The target is fibroblast growth factor: VKLQLQAEERGVVSIKGVCANRYLAMKEDGRLLASRCVTDECFFFERLESNNYNTYRSRKYTSWYVALKRTGQYKLGSKTGPGQKAILFLPMSAKS

The starting antibody Fv, numbered sequentially along each chain, is: VH: EVTLKESGPALVKPTQTLTLTCTFSGFSLSTDVVMVGWIRQPPGKALEWLANIYFLDGKTYNPSLKNRLTISKDTSKNQVVLTMTNMDPVDTATYYCARKDGDAITVWGQGTMVTVSS VL: DIQMTQSPSSLSASVGDRVTITCLASEDIDLDLAWYQQKPGKAPKLLIYAASSLQSGVPSRFSGSGSGTDYTLTISSLQPEDFATYYCQQGYTQRLTFGGGTKVEIK

In silico complex, binder last:
Amino acid sequence: VKLQLQAEERGVVSIKGVCANRYLAMKEDGRLLASRCVTDECFFFERLESNNYNTYRSRKYTSWYVALKRTGQYKLGSKTGPGQKAILFLPMSAKS
Amino acid sequence: EVTLKESGPALVKPTQTLTLTCTFSGFSLSTDVVMVGWIRQPPGKALEWLANIYFLDGKTYNPSLKNRLTISKDTSKNQVVLTMTNMDPVDTATYYCARKDGDAITVWGQGTMVTVSS
Amino acid sequence: DIQMTQSPSSLSASVGDRVTITCLASEDIDLDLAWYQQKPGKAPKLLIYAASSLQSGVPSRFSGSGSGTDYTLTISSLQPEDFATYYCQQGYTQRLTFGGGTKVEIK
Repeated sequence: VKLQLQAEERGVVSIKGVCANRYLAMKEDGRLLASRCVTDECFFFERLESNNYNTYRSRKYTSWYVALKRTGQYKLGSKTGPGQKAILFLPMSAKS
Repeated sequence: EVTLKESGPALVKPTQTLTLTCTFSGFSLSTDVVMVGWIRQPPGKALEWLANIYFLDGKTYNPSLKNRLTISKDTSKNQVVLTMTNMDPVDTATYYCARKDGDAITVWGQGTMVTVSS
Repeated sequence: DIQMTQSPSSLSASVGDRVTITCLASEDIDLDLAWYQQKPGKAPKLLIYAASSLQSGVPSRFSGSGSGTDYTLTISSLQPEDFATYYCQQGYTQRLTFGGGTKVEIK
């Protein structure tokens, strides 16, 4: 599954599945879900860290980040925070 | 070579504020992707994490002590400072400064013993 | 808040013995577990990170294993310099928590 970042305003993106026309949303309990509708839960502050990785912090739940476990599954946002490897993403173009 | 060294008072009276300074060398808390933090150990007891500061802006605190702790850094002096208010005899412990590299605490200071008594 | 239950709290063993220390997390910590050795009067020293990765300079007699909530530190052949207290530590959440420690003594 390929994902597309869409710039919404300065430093804010939404994250869309290329084929599914769905947006990544962070829910109030920290779950990451695919949403058919763009809501205020679909926006993330994108930040380039000094190590050339990006982080994506929920605009609505401002202490929580998009993160992956070692299994490749989404880490619950309430478990995330600065300094974790799980919140770091390489800014790569889609391939396949 | 990476080193960290704690400095501060050995004796503090109850209710006073403790200020501890960690002076480090061999890395930069402005450019290296690391955290520096504080861990304490009461005599004969287990380790307890207090606070971390990330090379960027992130700070995290032990929630049970959050109202008492402040962590800050001075990158020009290679220092991290911990302030802990309203000290009590139960806070008597060895206080360690430590560097965390992603997965683990890789470098520890030698520790400084702080005794809180009237 | 993730509690780390370490067992045993102490043990006695002879040089050459195989020693096993366990650490149980109150929830899945995704291999985000480190093991530290602490000798009396000294700061802790990292042995194992990411549950099973051996830190540089640590003897190969030390190994870590486990997943999910259950983790183990093994010393395959105890040496005189291994008398120490051992601590596990989870880093899965922002509040880092340590196990209660296991004191290893010579019989």

Every structure and outcome here is predicted, and none comes from a binding measurement.

The first variant changes VH Asp103 to Glu and VL Glu27 to Arg, and it ranks far lower than the starting design, which remains the baseline. VH Asp103 forms salt bridges with the target's Arg70 and Lys85, and VL Glu27 forms one with its Lys79. The variant has no reliable pose. Placing arginine beside a lysine is a plausible cause, although the longer VH side chain could also contribute.

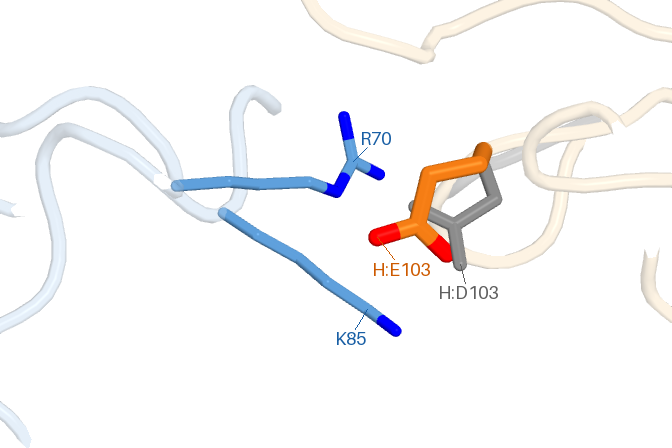
VH Asp103 to Glu is overlaid on the baseline pose near target Arg70 and Lys85, with the old side chain gray, the new one orange and target residues blue. Here and below, any dashes link polar atoms that lie close in one sampled model; the text follows the consensus of the predictions, so the two can differ.

Changing VL Gln94 to Pro increases predicted affinity, and this becomes the baseline. The glutamine lies against target Thr80 and Gly81 and hydrogen bonds to Gln84 and the Pro82 backbone. Proline gives up those bonds and rests on target Lys79 and Thr80. Elsewhere, VH Tyr54 gains a hydrogen bond to target Glu49, and VH Leu56 meets target Arg47. Proline may stiffen CDR-L3 in a shape that seats both chains better.

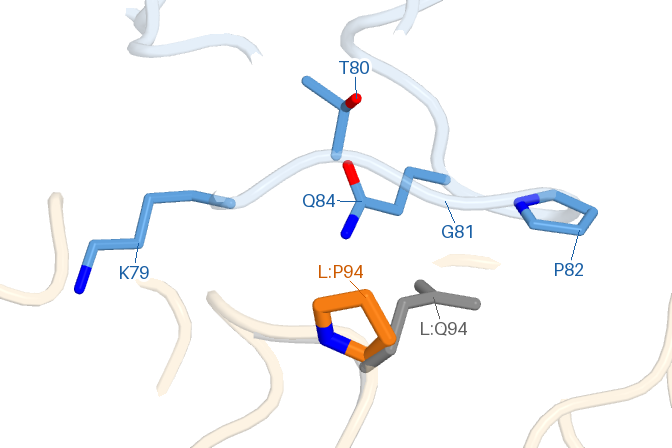
VL Gln94 to Pro is shown with target Lys79, Thr80, Gly81, Pro82 and Gln84.

VL Tyr92 to Trp is predicted to be severely damaging. The tyrosine residue makes backbone hydrogen bonds to target Lys75 and Gln84 and lies against Lys75 and Lys79. With tryptophan, the complex cannot be modelled confidently, which suggests that being aromatic is not enough and that ring size or shape matters.

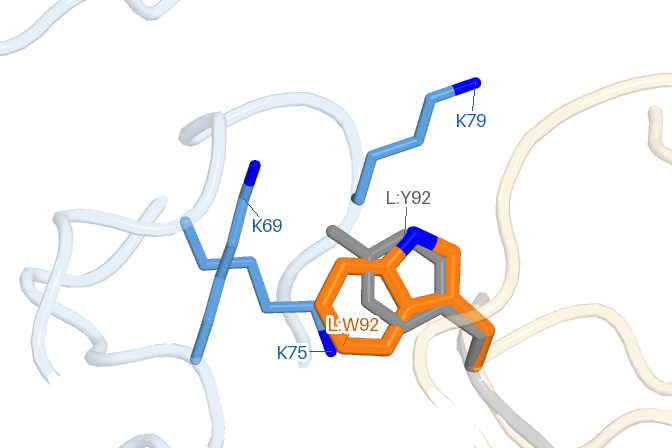
VL Tyr92 to Trp is shown among target Lys69, Lys75 and Lys79.

With VH Leu56 to Phe and VL Thr93 to Tyr, the design ranks lower. The leucine contacts target Arg47 and Glu49, whereas phenylalanine meets Arg57, Ser63, Tyr65 and Pro82 in a shifted pose. VL residue 93 keeps its contact with target Lys79. CDR-H1 picks up new contacts, but VH Tyr54 loses target Glu49 and Gly83, so the added bulk may force a poorer overall fit.

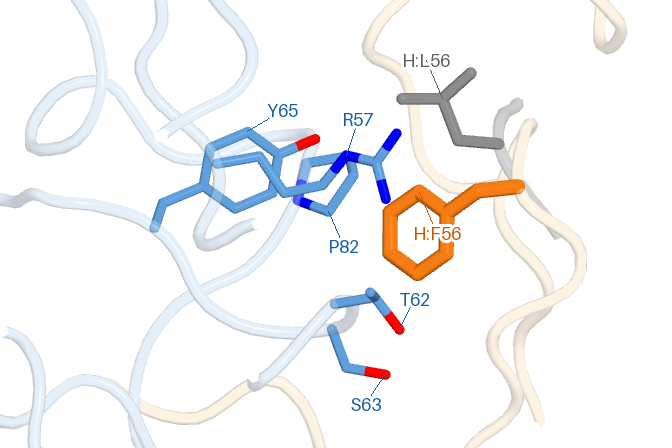
VH Leu56 to Phe is shown near target Arg57, Ser63, Tyr65 and Pro82, with the old binder overlaid on the new pose.

VH Val33 to Phe is predicted to be tolerated, ranking about level, and is not kept. Valine only grazes target Ser50 and Asn51, while phenylalanine reaches Glu49, Gly83 and Leu88. The contacts do not explain why this extra packing brings no benefit.

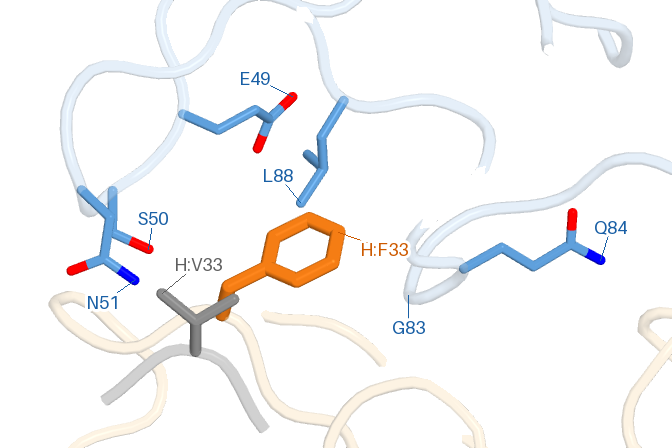
VH Val33 to Phe is shown with target Glu49, Ser50, Asn51, Gly83 and Leu88.

Pairing VH Lys59 to Gln with VL Glu27 to Arg sharply decreases predicted affinity. VH Lys59 only brushes target Pro82, whereas VL Glu27 has its salt bridge to target Lys79. Both variants containing VL Arg27 lack a dependable pose, which points toward the charge reversal without isolating it.

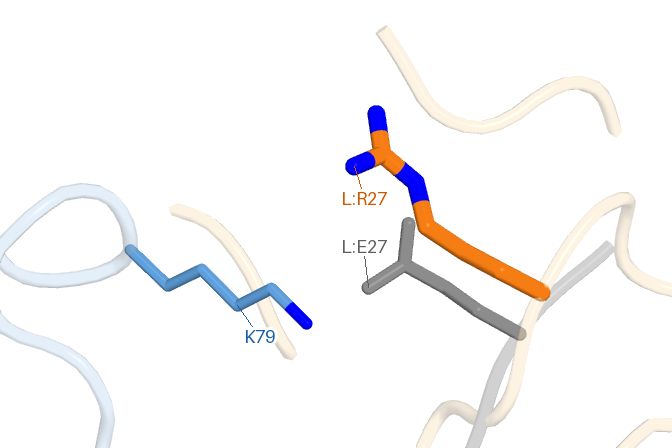
VL Glu27 to Arg is shown beside target Lys79.

The variant with VL Asp30 to Tyr and VL Asp32 to Trp underperforms badly in silico. VL Asp30 nestles against target Lys69 and Arg70, with backbone-mediated hydrogen bonds to the latter, which VL Asp32 also touches lightly. No convincing pose emerges, probably because large neutral rings suit this basic loop less well than small acids do.

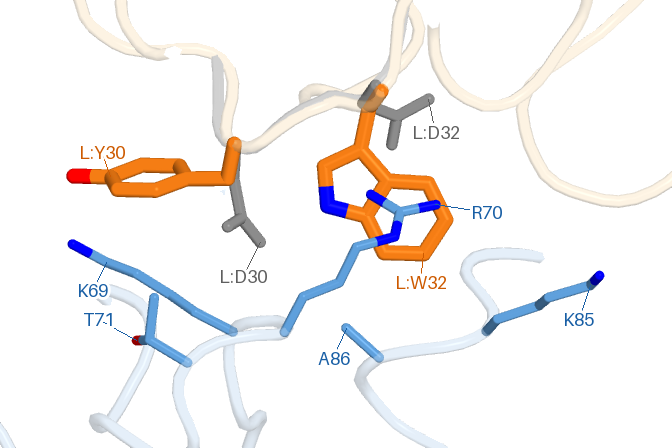
VL Asp30 to Tyr and VL Asp32 to Trp are overlaid on the baseline pose near target Lys69, Arg70 and Lys85.

VL Glu27 to Gln together with VL Pro94 to Tyr ranks far lower. Glutamine cannot form the salt bridge to target Lys79, and tyrosine replaces the compact ring resting on target Lys79 and Thr80. The binder's placement becomes uncertain, and either change could be responsible.

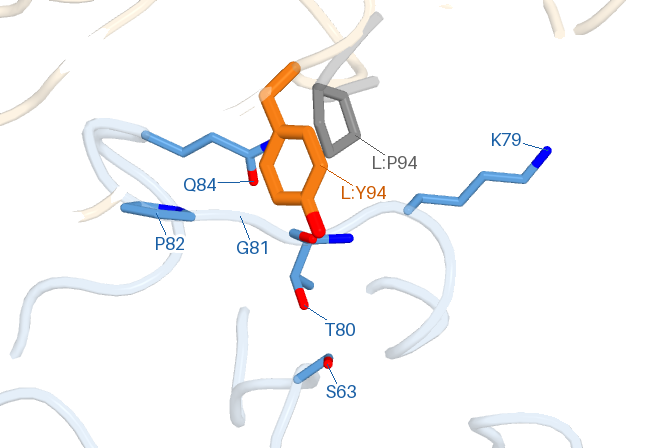
VL Pro94 to Tyr is overlaid on the baseline pose near target Lys79, Thr80 and Gln84.

Combining VH Gly102 to Leu with VL Thr93 to Val is predicted to be advantageous, and both enter the baseline. The glycine scarcely reaches target Gly83 and Lys85, while leucine lies against Lys85 and Leu88. Valine preserves the threonine's contact with target Lys79. VH Thr60 also gains target Pro82, though VH Asp103 loses its packing against target Lys85. Added nonpolar contact may explain the gain, but neither change is tested alone.

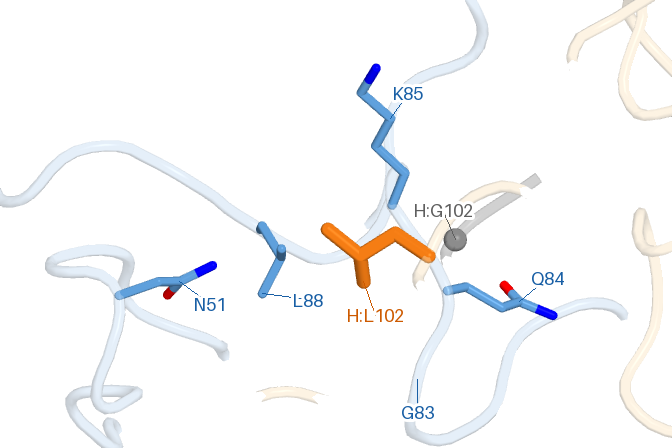
VH Gly102 to Leu is shown with target Gly83, Lys85 and Leu88.

VH Leu56 to Ile plus VL Leu31 to Arg leaves predicted affinity about unchanged, so the baseline stays. Isoleucine retains target Arg47 but drops Glu49, and the new arginine only skims target Arg70, against which VL Leu31 packs. Neither leucine appears strictly required.

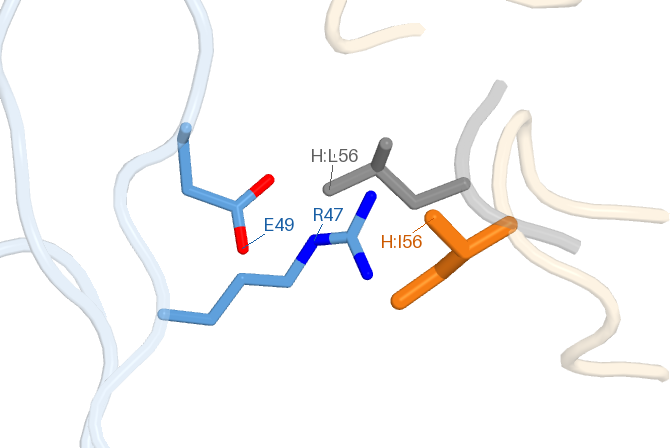
VH Leu56 to Ile is shown with target Arg47 and Glu49.

Changing VH Tyr54 to Val and VL Tyr92 to Lys is predicted to be very damaging. No trustworthy pose remains. Valine cannot reproduce the hydrogen bond from VH Tyr54 to target Glu49, and it offers less surface to Pro82 and Gly83. Lysine would put positive charge where VL Tyr92 meets target Lys75 and Lys79. Either could account for the drop.

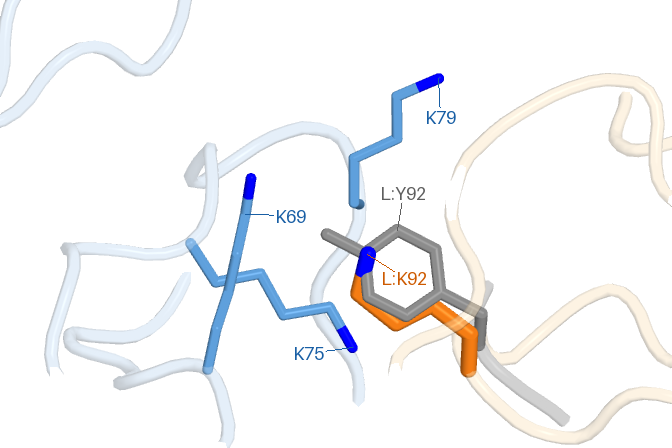
VL Tyr92 to Lys is overlaid on the baseline pose among target Lys69, Lys75 and Lys79.

On its own, VL Asp30 to Arg ranks far lower. The aspartate's close fit against target Lys69 and Arg70 gives way to an unresolved binding mode. This single change shows that the position matters, with charge repulsion and extra bulk both likely contributors.

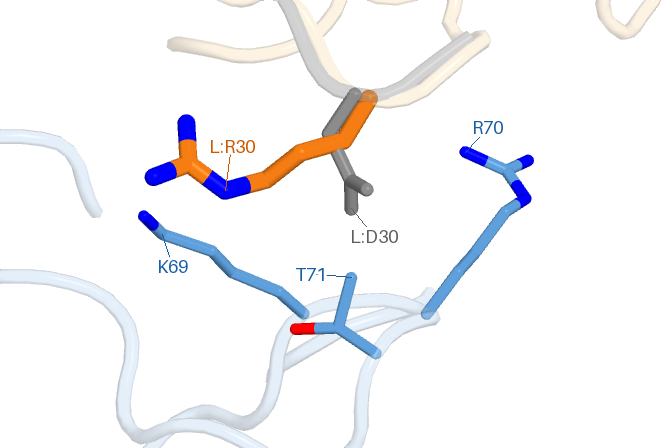
VL Asp30 to Arg is overlaid on the baseline pose beside target Lys69, Arg70 and Thr71.

A variant carrying VL Leu31 to Tyr and VL Pro94 to Tyr underperforms in silico. VL residue 31 still rests on target Arg70, but VL residue 94 trades packing against target Thr80 for a glancing contact with Gln84. VH Met35 also loses target Pro82. Since a pose survives here with VL Tyr94, the earlier collapse may owe something to VL Glu27 to Gln, although the baselines differ.

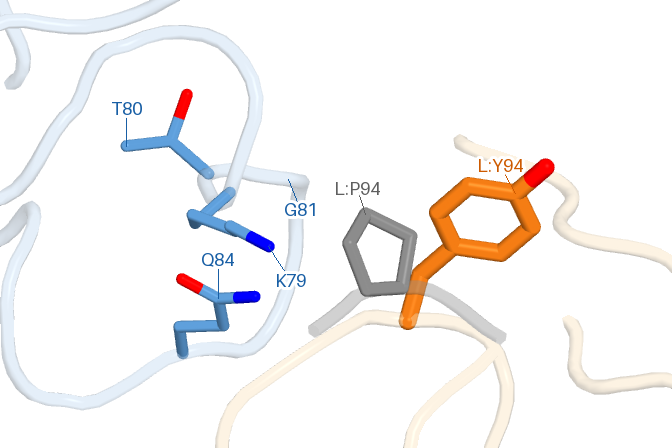
VL Pro94 to Tyr is shown with target Lys79, Thr80, Gly81 and Gln84.

With VH Leu56 to Gly and VH Ala104 to Tyr, the design outperforms the baseline in silico and replaces it. Glycine gives up the leucine's contacts with target Arg47 and Glu49, and tyrosine just reaches target Arg70, where alanine has no consistent contact. Elsewhere, VH Asp32 gains a backbone hydrogen bond to target Ser50, and VH Val33 takes over target Leu88 from VH Leu102. VH Asp103 swaps its salt bridge with target Lys85 for a hydrogen bond to that residue's backbone. The benefit may therefore be indirect, and it cannot be assigned to either change.

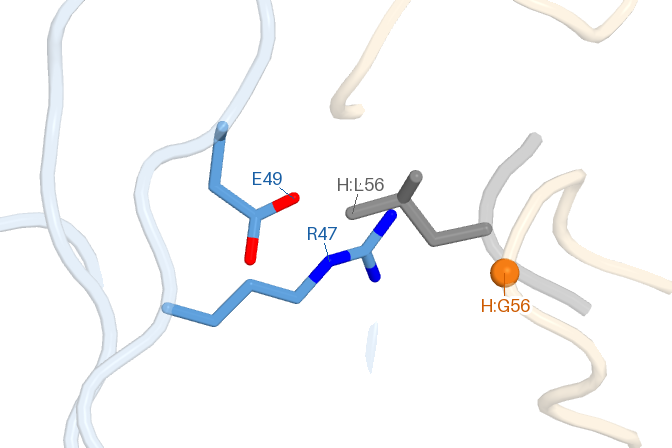
VH Leu56 to Gly is shown with target Arg47 and Glu49.

When VL Tyr92 to Thr accompanies VL Pro94 to Trp, predicted affinity decreases steeply. The model finds no settled pose. Threonine is probably too short to span target Lys75 and Lys79 as tyrosine does, and tryptophan may crowd the proline's spot on target Thr80.

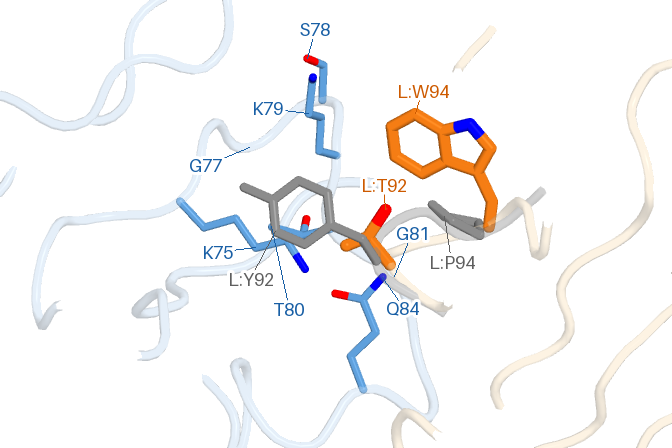
VL Tyr92 to Thr and VL Pro94 to Trp are shown with target Lys75, Lys79, Thr80 and Gln84.

The best design carries VH Leu56 to Gly, VH Gly102 to Leu, VH Ala104 to Tyr, VL Thr93 to Val and VL Gln94 to Pro. It ranks far higher than the start, and its interface is predicted with moderate confidence.

Its sequence is: VH: EVTLKESGPALVKPTQTLTLTCTFSGFSLSTDVVMVGWIRQPPGKALEWLANIYFGDGKTYNPSLKNRLTISKDTSKNQVVLTMTNMDPVDTATYYCARKDLDYITVWGQGTMVTVSS VL: DIQMTQSPSSLSASVGDRVTITCLASEDIDLDLAWYQQKPGKAPKLLIYAASSLQSGVPSRFSGSGSGTDYTLTISSLQPEDFATYYCQQGYVPRLTFGGGTKVEIK

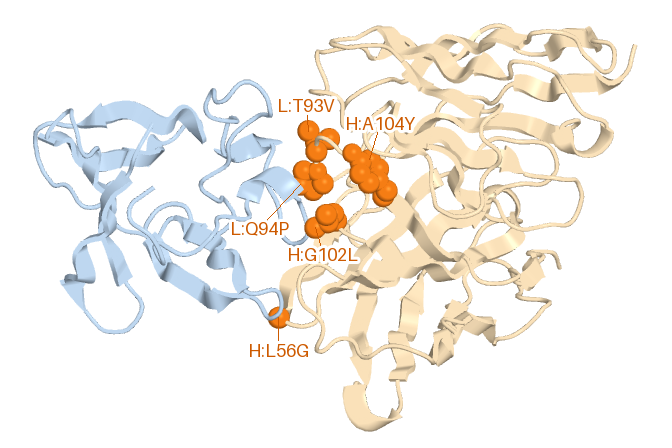
The final complex shows the target in pale blue and the binder in pale orange, with side chains that differ from the start as orange spheres.

Against this target, the predictions favor acids facing the basic surface: VL Asp30 at target Lys69 and Arg70, supported by VL Asp32, and VL Glu27 at target Lys79. They also favor tyrosine at VL position 92, lying along target Lys75 and Lys79, and proline at VL position 94 against target Thr80. The evidence is clearest for VL positions 30, 92 and 94, each of which is changed alone.

On the VH side, the favored design has Tyr54 hydrogen bonding to target Glu49, with VH Leu102 and Asp103 engaging target Lys85. It also pairs glycine at VH position 56 with tyrosine at VH position 104, though all these preferences rest on combined changes. VH position 33 and VL position 31 appear more permissive. The predictions argue against positive charge at VL positions 27, 30 and 92, tryptophan at VL position 92, and bulky aromatics at VL positions 30, 32 and 94.